Engineer: The target is a bacterial DUF1844 domain-containing protein, possibly just one domain of it.

Target: MLASAEEVGVSARPEISFNALVVSLATSAAVHLGDVVDSSSGKRQSPNIEAAGHMLDLLVVLADKTKGNLTPGEEVFLTRVLKELRMRYAEACNSGGSATP

Starting minibinder: SSEERRRRLRRLRREVERERERLMALISRAIARGERALAEMLLRRARRYADGVERIVEEAEEEAEEEEEEEVRELRRALQDFQLHIRIYSLGV

Predicted complex (target, then binder):
Amino acid sequence: MLASAEEVGVSARPEISFNALVVSLATSAAVHLGDVVDSSSGKRQSPNIEAAGHMLDLLVVLADKTKGNLTPGEEVFLTRVLKELRMRYAEACNSGGSATP
Amino acid sequence: SSEERRRRLRRLRREVERERERLMALISRAIARGERALAEMLLRRARRYADGVERIVEEAEEEAEEEEEEEVRELRRALQDFQLHIRIYSLGV
Repeated sequence: MLASAEEVGVSARPEISFNALVVSLATSAAVHLGDVVDSSSGKRQSPNIEAAGHMLDLLVVLADKTKGNLTPGEEVFLTRVLKELRMRYAEACNSGGSATP
Repeated sequence: SSEERRRRLRRLRREVERERERLMALISRAIARGERALAEMLLRRARRYADGVERIVEEAEEEAEEEEEEEVRELRRALQDFQLHIRIYSLGV
């Protein structure tokens, strides 16, 4: 009977693609913008604008540091993600500022 | 039993998380290679899977006893994460 202990230390992490990195940051931003409904209350959580902005800033840094070094597909994807998140961020900022009666 | 139902819910949650990892890795690769038709097909498959899980989660939420509420919430959250990944990757096609 073979001992399975030799298999314990083996790391089998899949490769992380550039687009997977972009999605990781984008999902974090979207969660902070309230794109996930709290299932226990059925109500959308209030946006955490500061945290969402932080995630968006990280994506902007990534875009700057990778400029000229992306495949066409990666560049298009990152551009579309940034555009979508910037629009959502602006919407969240405006809604928060005008909610008084 | 309540514990058996909780174990089944935890097992399904882990399955949803594994399926998300598998499908999103394939979608990510297809997008990076400019394989639009493949990426679109994989996204449709992911949506169908998520729709199937949605029906299961809705039923579990309706039937859950107090002891199962945490597992049902965790399953819902895993599904929402899956659905969010679908939405974001859809920008790439």

Where does the binder sit?

Analyst: Mainly its third helix lies against the target's helical residues V23, A26, T27, A30, F77, R80, V81 and E84, and the loop from D35 to Q45. All structures and outcomes here are computed, not measured.

Engineer: Binder Q80 touches target V36 and hydrogen-bonds to the V37 backbone, while L84 rests on target T27 and A30. Should we expect Q80M/L84F to improve binding?

Analyst: No, expect a large decline, with no reliable placement on the target. Methionine cannot supply that hydrogen bond, and phenylalanine may be too bulky.

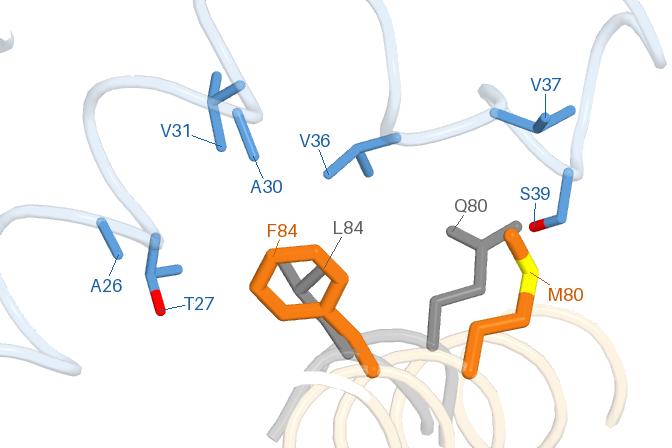
Q80M/L84F near target T27, A30, V36 and V37, with old side chains gray, new ones orange and target residues blue. In every panel, a dashed line is a polar contact in that particular model; the text counts only contacts that most of the models share.

Engineer: Binder S28 hydrogen-bonds to target S17, and L91 meets target R80, V81 and E84. With S28H/L84W/L91M, does predicted binding go down?

Analyst: Yes, sharply. H28 and M91 keep those partners and W84 adds contacts, but the binder shifts, losing its H85 packing and its R87 salt bridge to target D35. Tryptophan may wedge the helix aside.

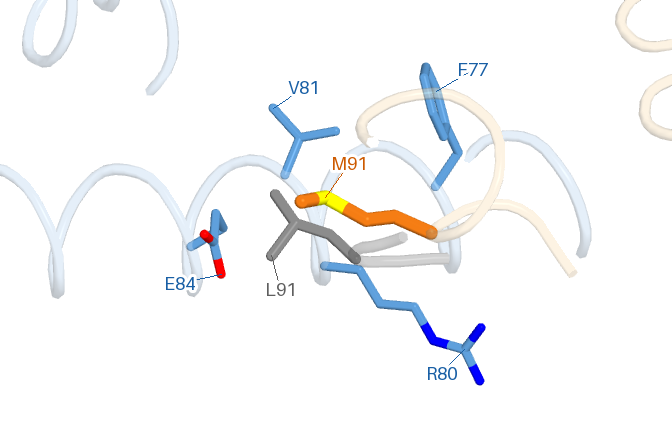
L91M beside target F77, R80, V81 and E84.

Engineer: Binder E61 grazes target S39. Does E61K/Q80A/L84F make the modelled association less stable?

Analyst: Yes, much less, and no dependable complex emerges. Again, removing glutamine's hydrogen bond and adding a ring at 84 are confounded.

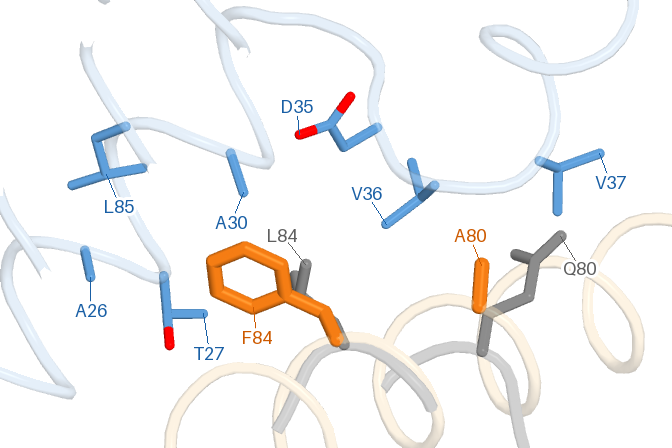
Q80A/L84F near target T27, A30, V36 and V37.

Engineer: Binder I31 brushes target N19 and G73, and V93's backbone hydrogen-bonds to target R80. Should we expect a gain from I31V/V93A?

Analyst: No, expect a steep decline. The bond from 93 disappears, while binder R29 gains a salt bridge to target E15. Such modest changes hardly explain the drop.

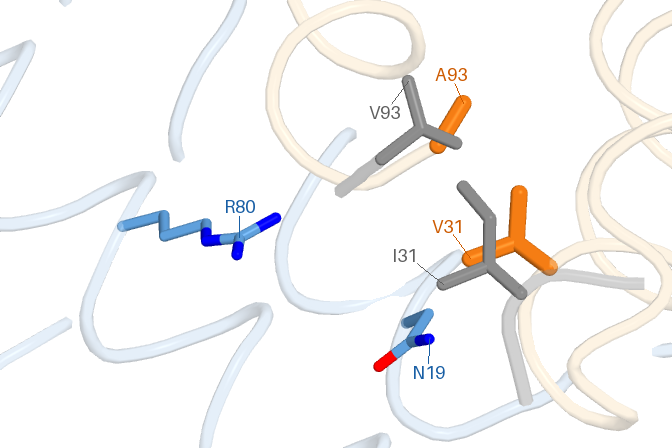
I31V/V93A with target N19 and R80.

Engineer: Binder R76 touches target S39, R87 pairs with target D35, and G92 skims target F77 and R80. Does predicted binding fall with R76T/R87N/G92F?

Analyst: Yes, heavily, leaving the binder's position uncertain. Asparagine cannot form the salt bridge, and phenylalanine may crowd the space glycine leaves.

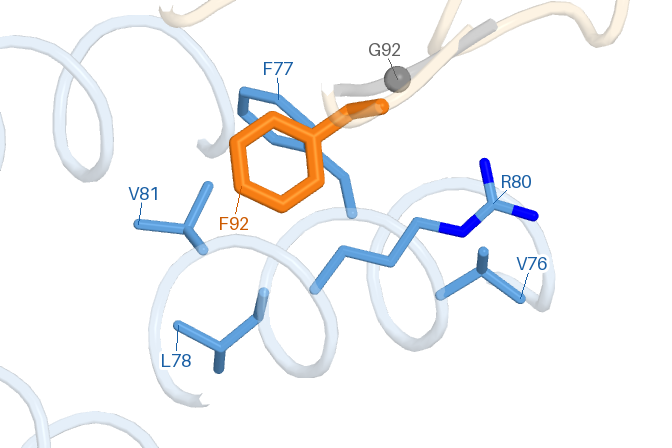
G92F laid onto the earlier design's pose, near target F77, R80 and V81.

Engineer: Binder I88 contacts target V23, A26 and T27, and Y89 contacts target V23 and F77. Does I88Y/Y89M destabilize the modelled complex?

Analyst: No, stability is about the same, so the working design stands. Y88 reaches target V81, E84 and L85, and M89 keeps V23. The binder shifts and loses the D35 salt bridge, perhaps cancelling any gain.

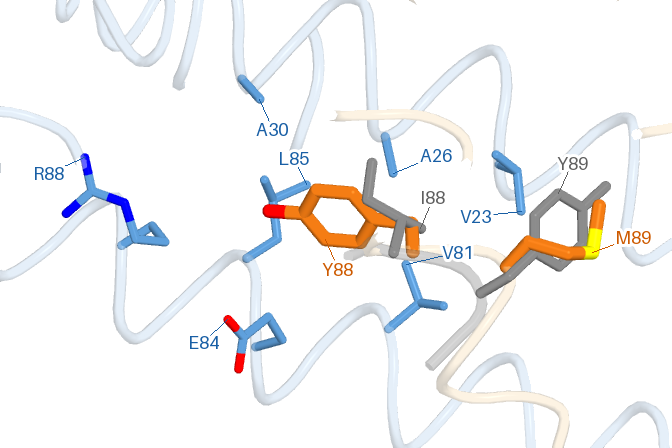
I88Y/Y89M near target V23, A26, V81, E84 and L85.

Engineer: Back at binder I31, R76 and L84, the last lying on target T27 and A30, should we expect I31V/R76H/L84R to help?

Analyst: No, expect a decline. R84 reaches the target's V37 backbone but leaves A30, H76 has no lasting contact, and the displaced binder loses its H85 packing. A long, charged side chain probably suits this largely nonpolar patch poorly.

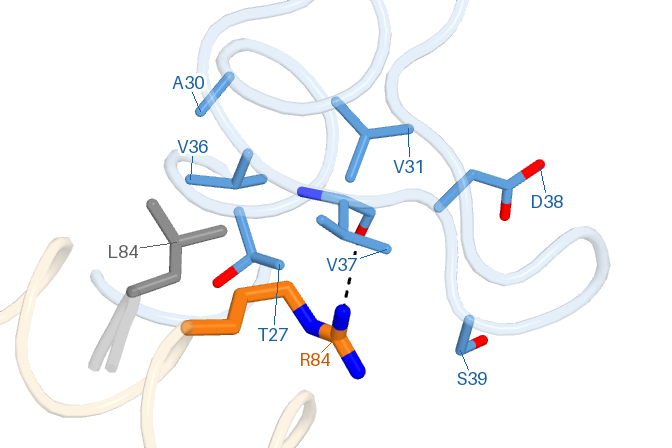
L84R beside target T27, A30, V36 and V37.

Engineer: Binder R73 grazes target S39 and S40, and D81 has no steady partner. Does R73H/D81I/L84I lower predicted binding?

Analyst: No, it rises, and this mutant becomes the working design. I81 meets target T27, I84 keeps T27 and A30 and adds D35, and binder H85 hydrogen-bonds to T27. Compact hydrophobic side chains plausibly fit better here, though no substitution is isolated.

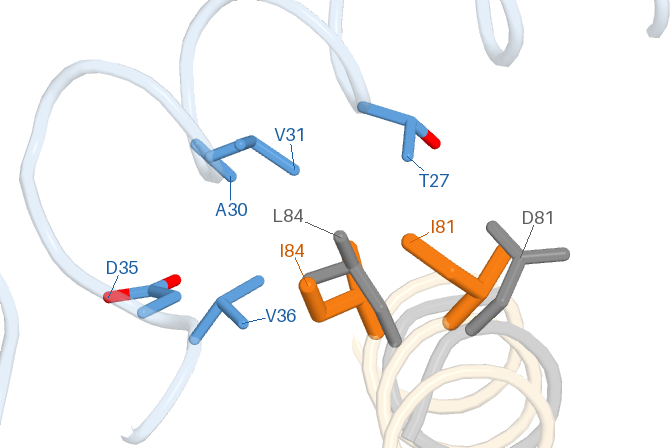
D81I/L84I against target T27, A30 and D35.

Engineer: Binder R87 still pairs with target D35, and Y89 touches target V23. Does R87Q/Y89N make the modelled association less stable?

Analyst: Yes. Q87 trades the salt bridge for a hydrogen bond to target R88, and N89 only skims V23. The binder shifts, losing hydrogen bonds to target S17 and T27. Small, polar asparagine likely covers valine poorly.

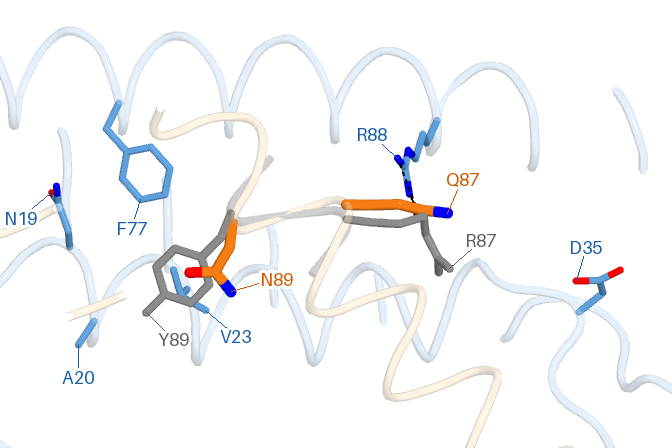
R87Q/Y89N near target V23, D35 and R88.

Engineer: Binder I81, I88 and Y89 together cover target V23, A26 and T27. Should we expect improvement from I81V/I88A/Y89H?

Analyst: No, expect a large decline, with no trustworthy binding arrangement. Every side chain shrinks, probably leaving too little hydrophobic contact.

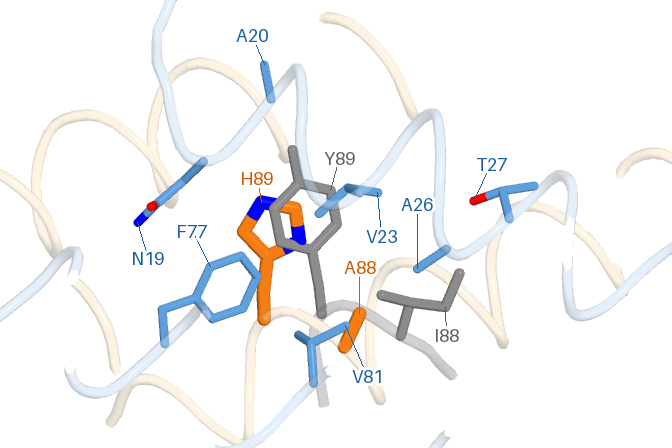
I88A/Y89H near target V23, A26 and T27.

Engineer: Binder R8 has no regular target contact, unlike I88. With R8A/I88L, does predicted binding go down?

Analyst: No, it goes up, and both substitutions are kept. L88 covers target V23 and A26, while binder H73 now touches target S41 and hydrogen-bonds to the S39 and G42 backbones. Leucine may seat the helix better, but an indirect effect of A8 is possible.

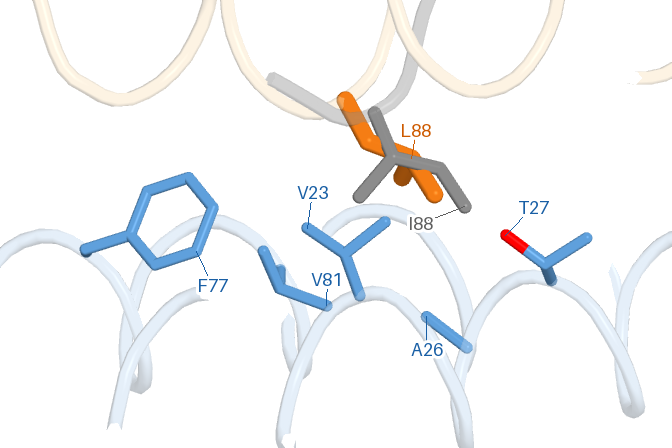
I88L beside target V23, A26 and T27.

Engineer: Binder R5 has no steady partner, and E70 brushes target S39. Does R5V/E70V destabilize the modelled complex?

Analyst: No, stability is about the same, and neither is kept. Contacts hardly change, suggesting both positions are peripheral.

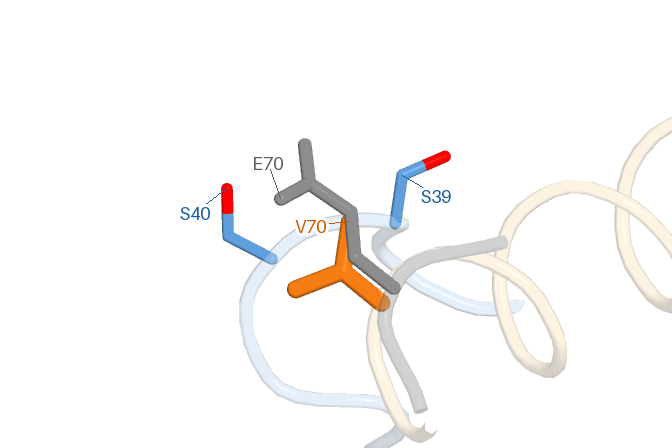
E70V near target S39 and S40.

Engineer: Binder R11 and A32 lack steady contacts, while H85 touches target V23 and T27 and hydrogen-bonds to the latter. Should we expect R11E/A32G/H85K to improve binding?

Analyst: Yes, improvement is expected, giving a new working design. K85 keeps both partners without the hydrogen bond, presumably through its hydrocarbon stem. G32 just grazes target N19, and E11 stays clear. These contacts don't explain the gain.

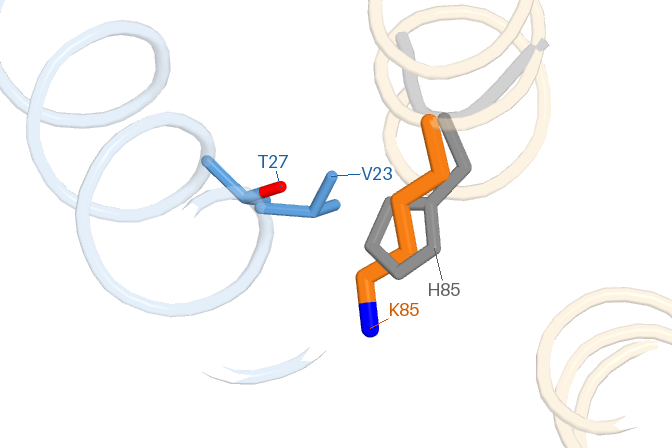
H85K against target V23 and T27.

Engineer: Binder S28 and Q80 still hydrogen-bond to target S17 and V37, and E70 skims target S39. Does S28Y/E70T/Q80F reduce predicted binding?

Analyst: Yes, greatly, and the binder cannot be placed with confidence. Phenylalanine cannot replace glutamine's hydrogen bond, and either ring could crowd the interface.

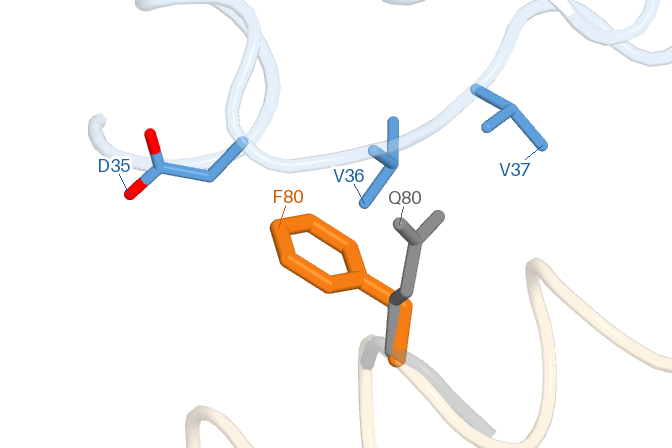
Q80F laid onto the earlier design's pose, beside target D35, V36 and V37.

Engineer: Binder R29 brushes target E15. Binder R77 touches target V36 and hydrogen-bonds to Q45 and the V37 backbone. Does R29K/R77Q make the modelled association less stable?

Analyst: Yes. Q77 keeps V36 but loses the hydrogen bonds, and K29 has no lasting contact. Glutamine probably lacks arginine's reach across the loop.

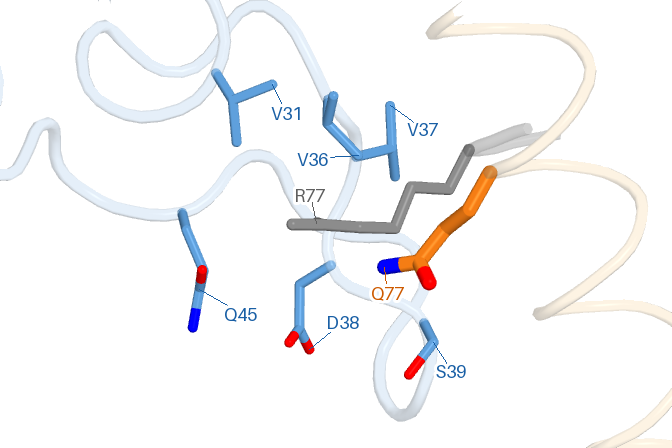
R77Q near target V36, V37 and Q45.

Engineer: Binder S28 bonds to target S17, I81 now only grazes target T27 and V36, and G92 skims target F77. Should we expect a gain from S28W/I81W/G92M?

Analyst: No, expect a large decline. W28 swaps its hydrogen bond for contact with target N19 and A20, W81 spreads to V31, and M92 meets N19 and F77. Binder R77, K85 and L91 all lose contacts, so the bulk may pry the interface apart.

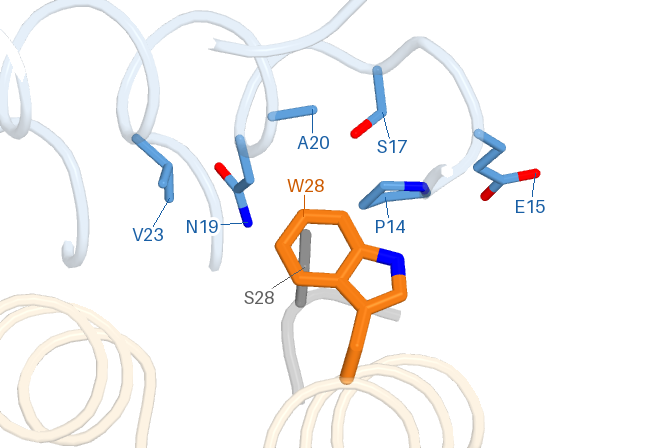
S28W beside target S17, N19 and A20.

Engineer: Which design is best overall?

Analyst: The one carrying R8A/R11E/A32G/R73H/D81I/L84I/H85K/I88L. It is predicted to bind far better than the start, with a confidently modelled interface.

Final binder: SSEERRRALRELRREVERERERLMALISRAIGRGERALAEMLLRRARRYADGVERIVEEAEEEAEEEEEEEVHELRRALQIFQIKIRLYSLGV

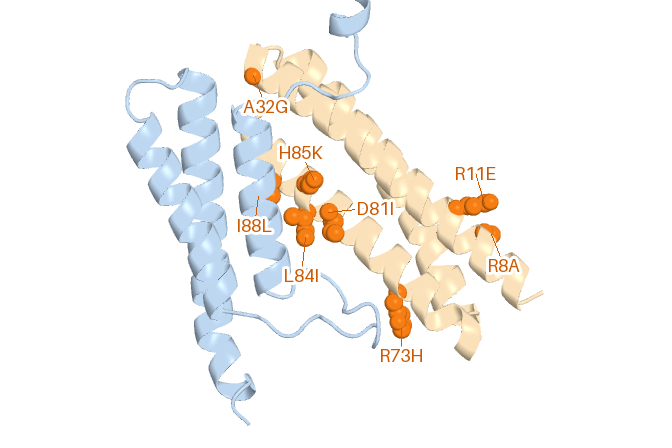
The final complex, with the target pale blue, the binder pale orange and side chains that differ from the start as orange spheres.

Engineer: What does this target want from a binder?

Analyst: The predictions favor medium aliphatic side chains at binder 81, 84, 88 and 91, facing target V23, A26, T27, A30 and V81. Binder Y89 and K85 add cover over V23. Around that core, they favor hydrogen-bonding groups: binder H73, R77 and Q80 for the target's V37 to Q45 loop, and S28 for target S17.

They disfavor rings at binder 28, aromatics or arginine at 84, bulk at 92, shrinking 88 and 89 together, and losing the hydrogen bonds from 77 or 80. Mutants replacing binder R87 or V93 also fare worse in the models. Since every mutant combines substitutions, these single-position preferences remain inferences.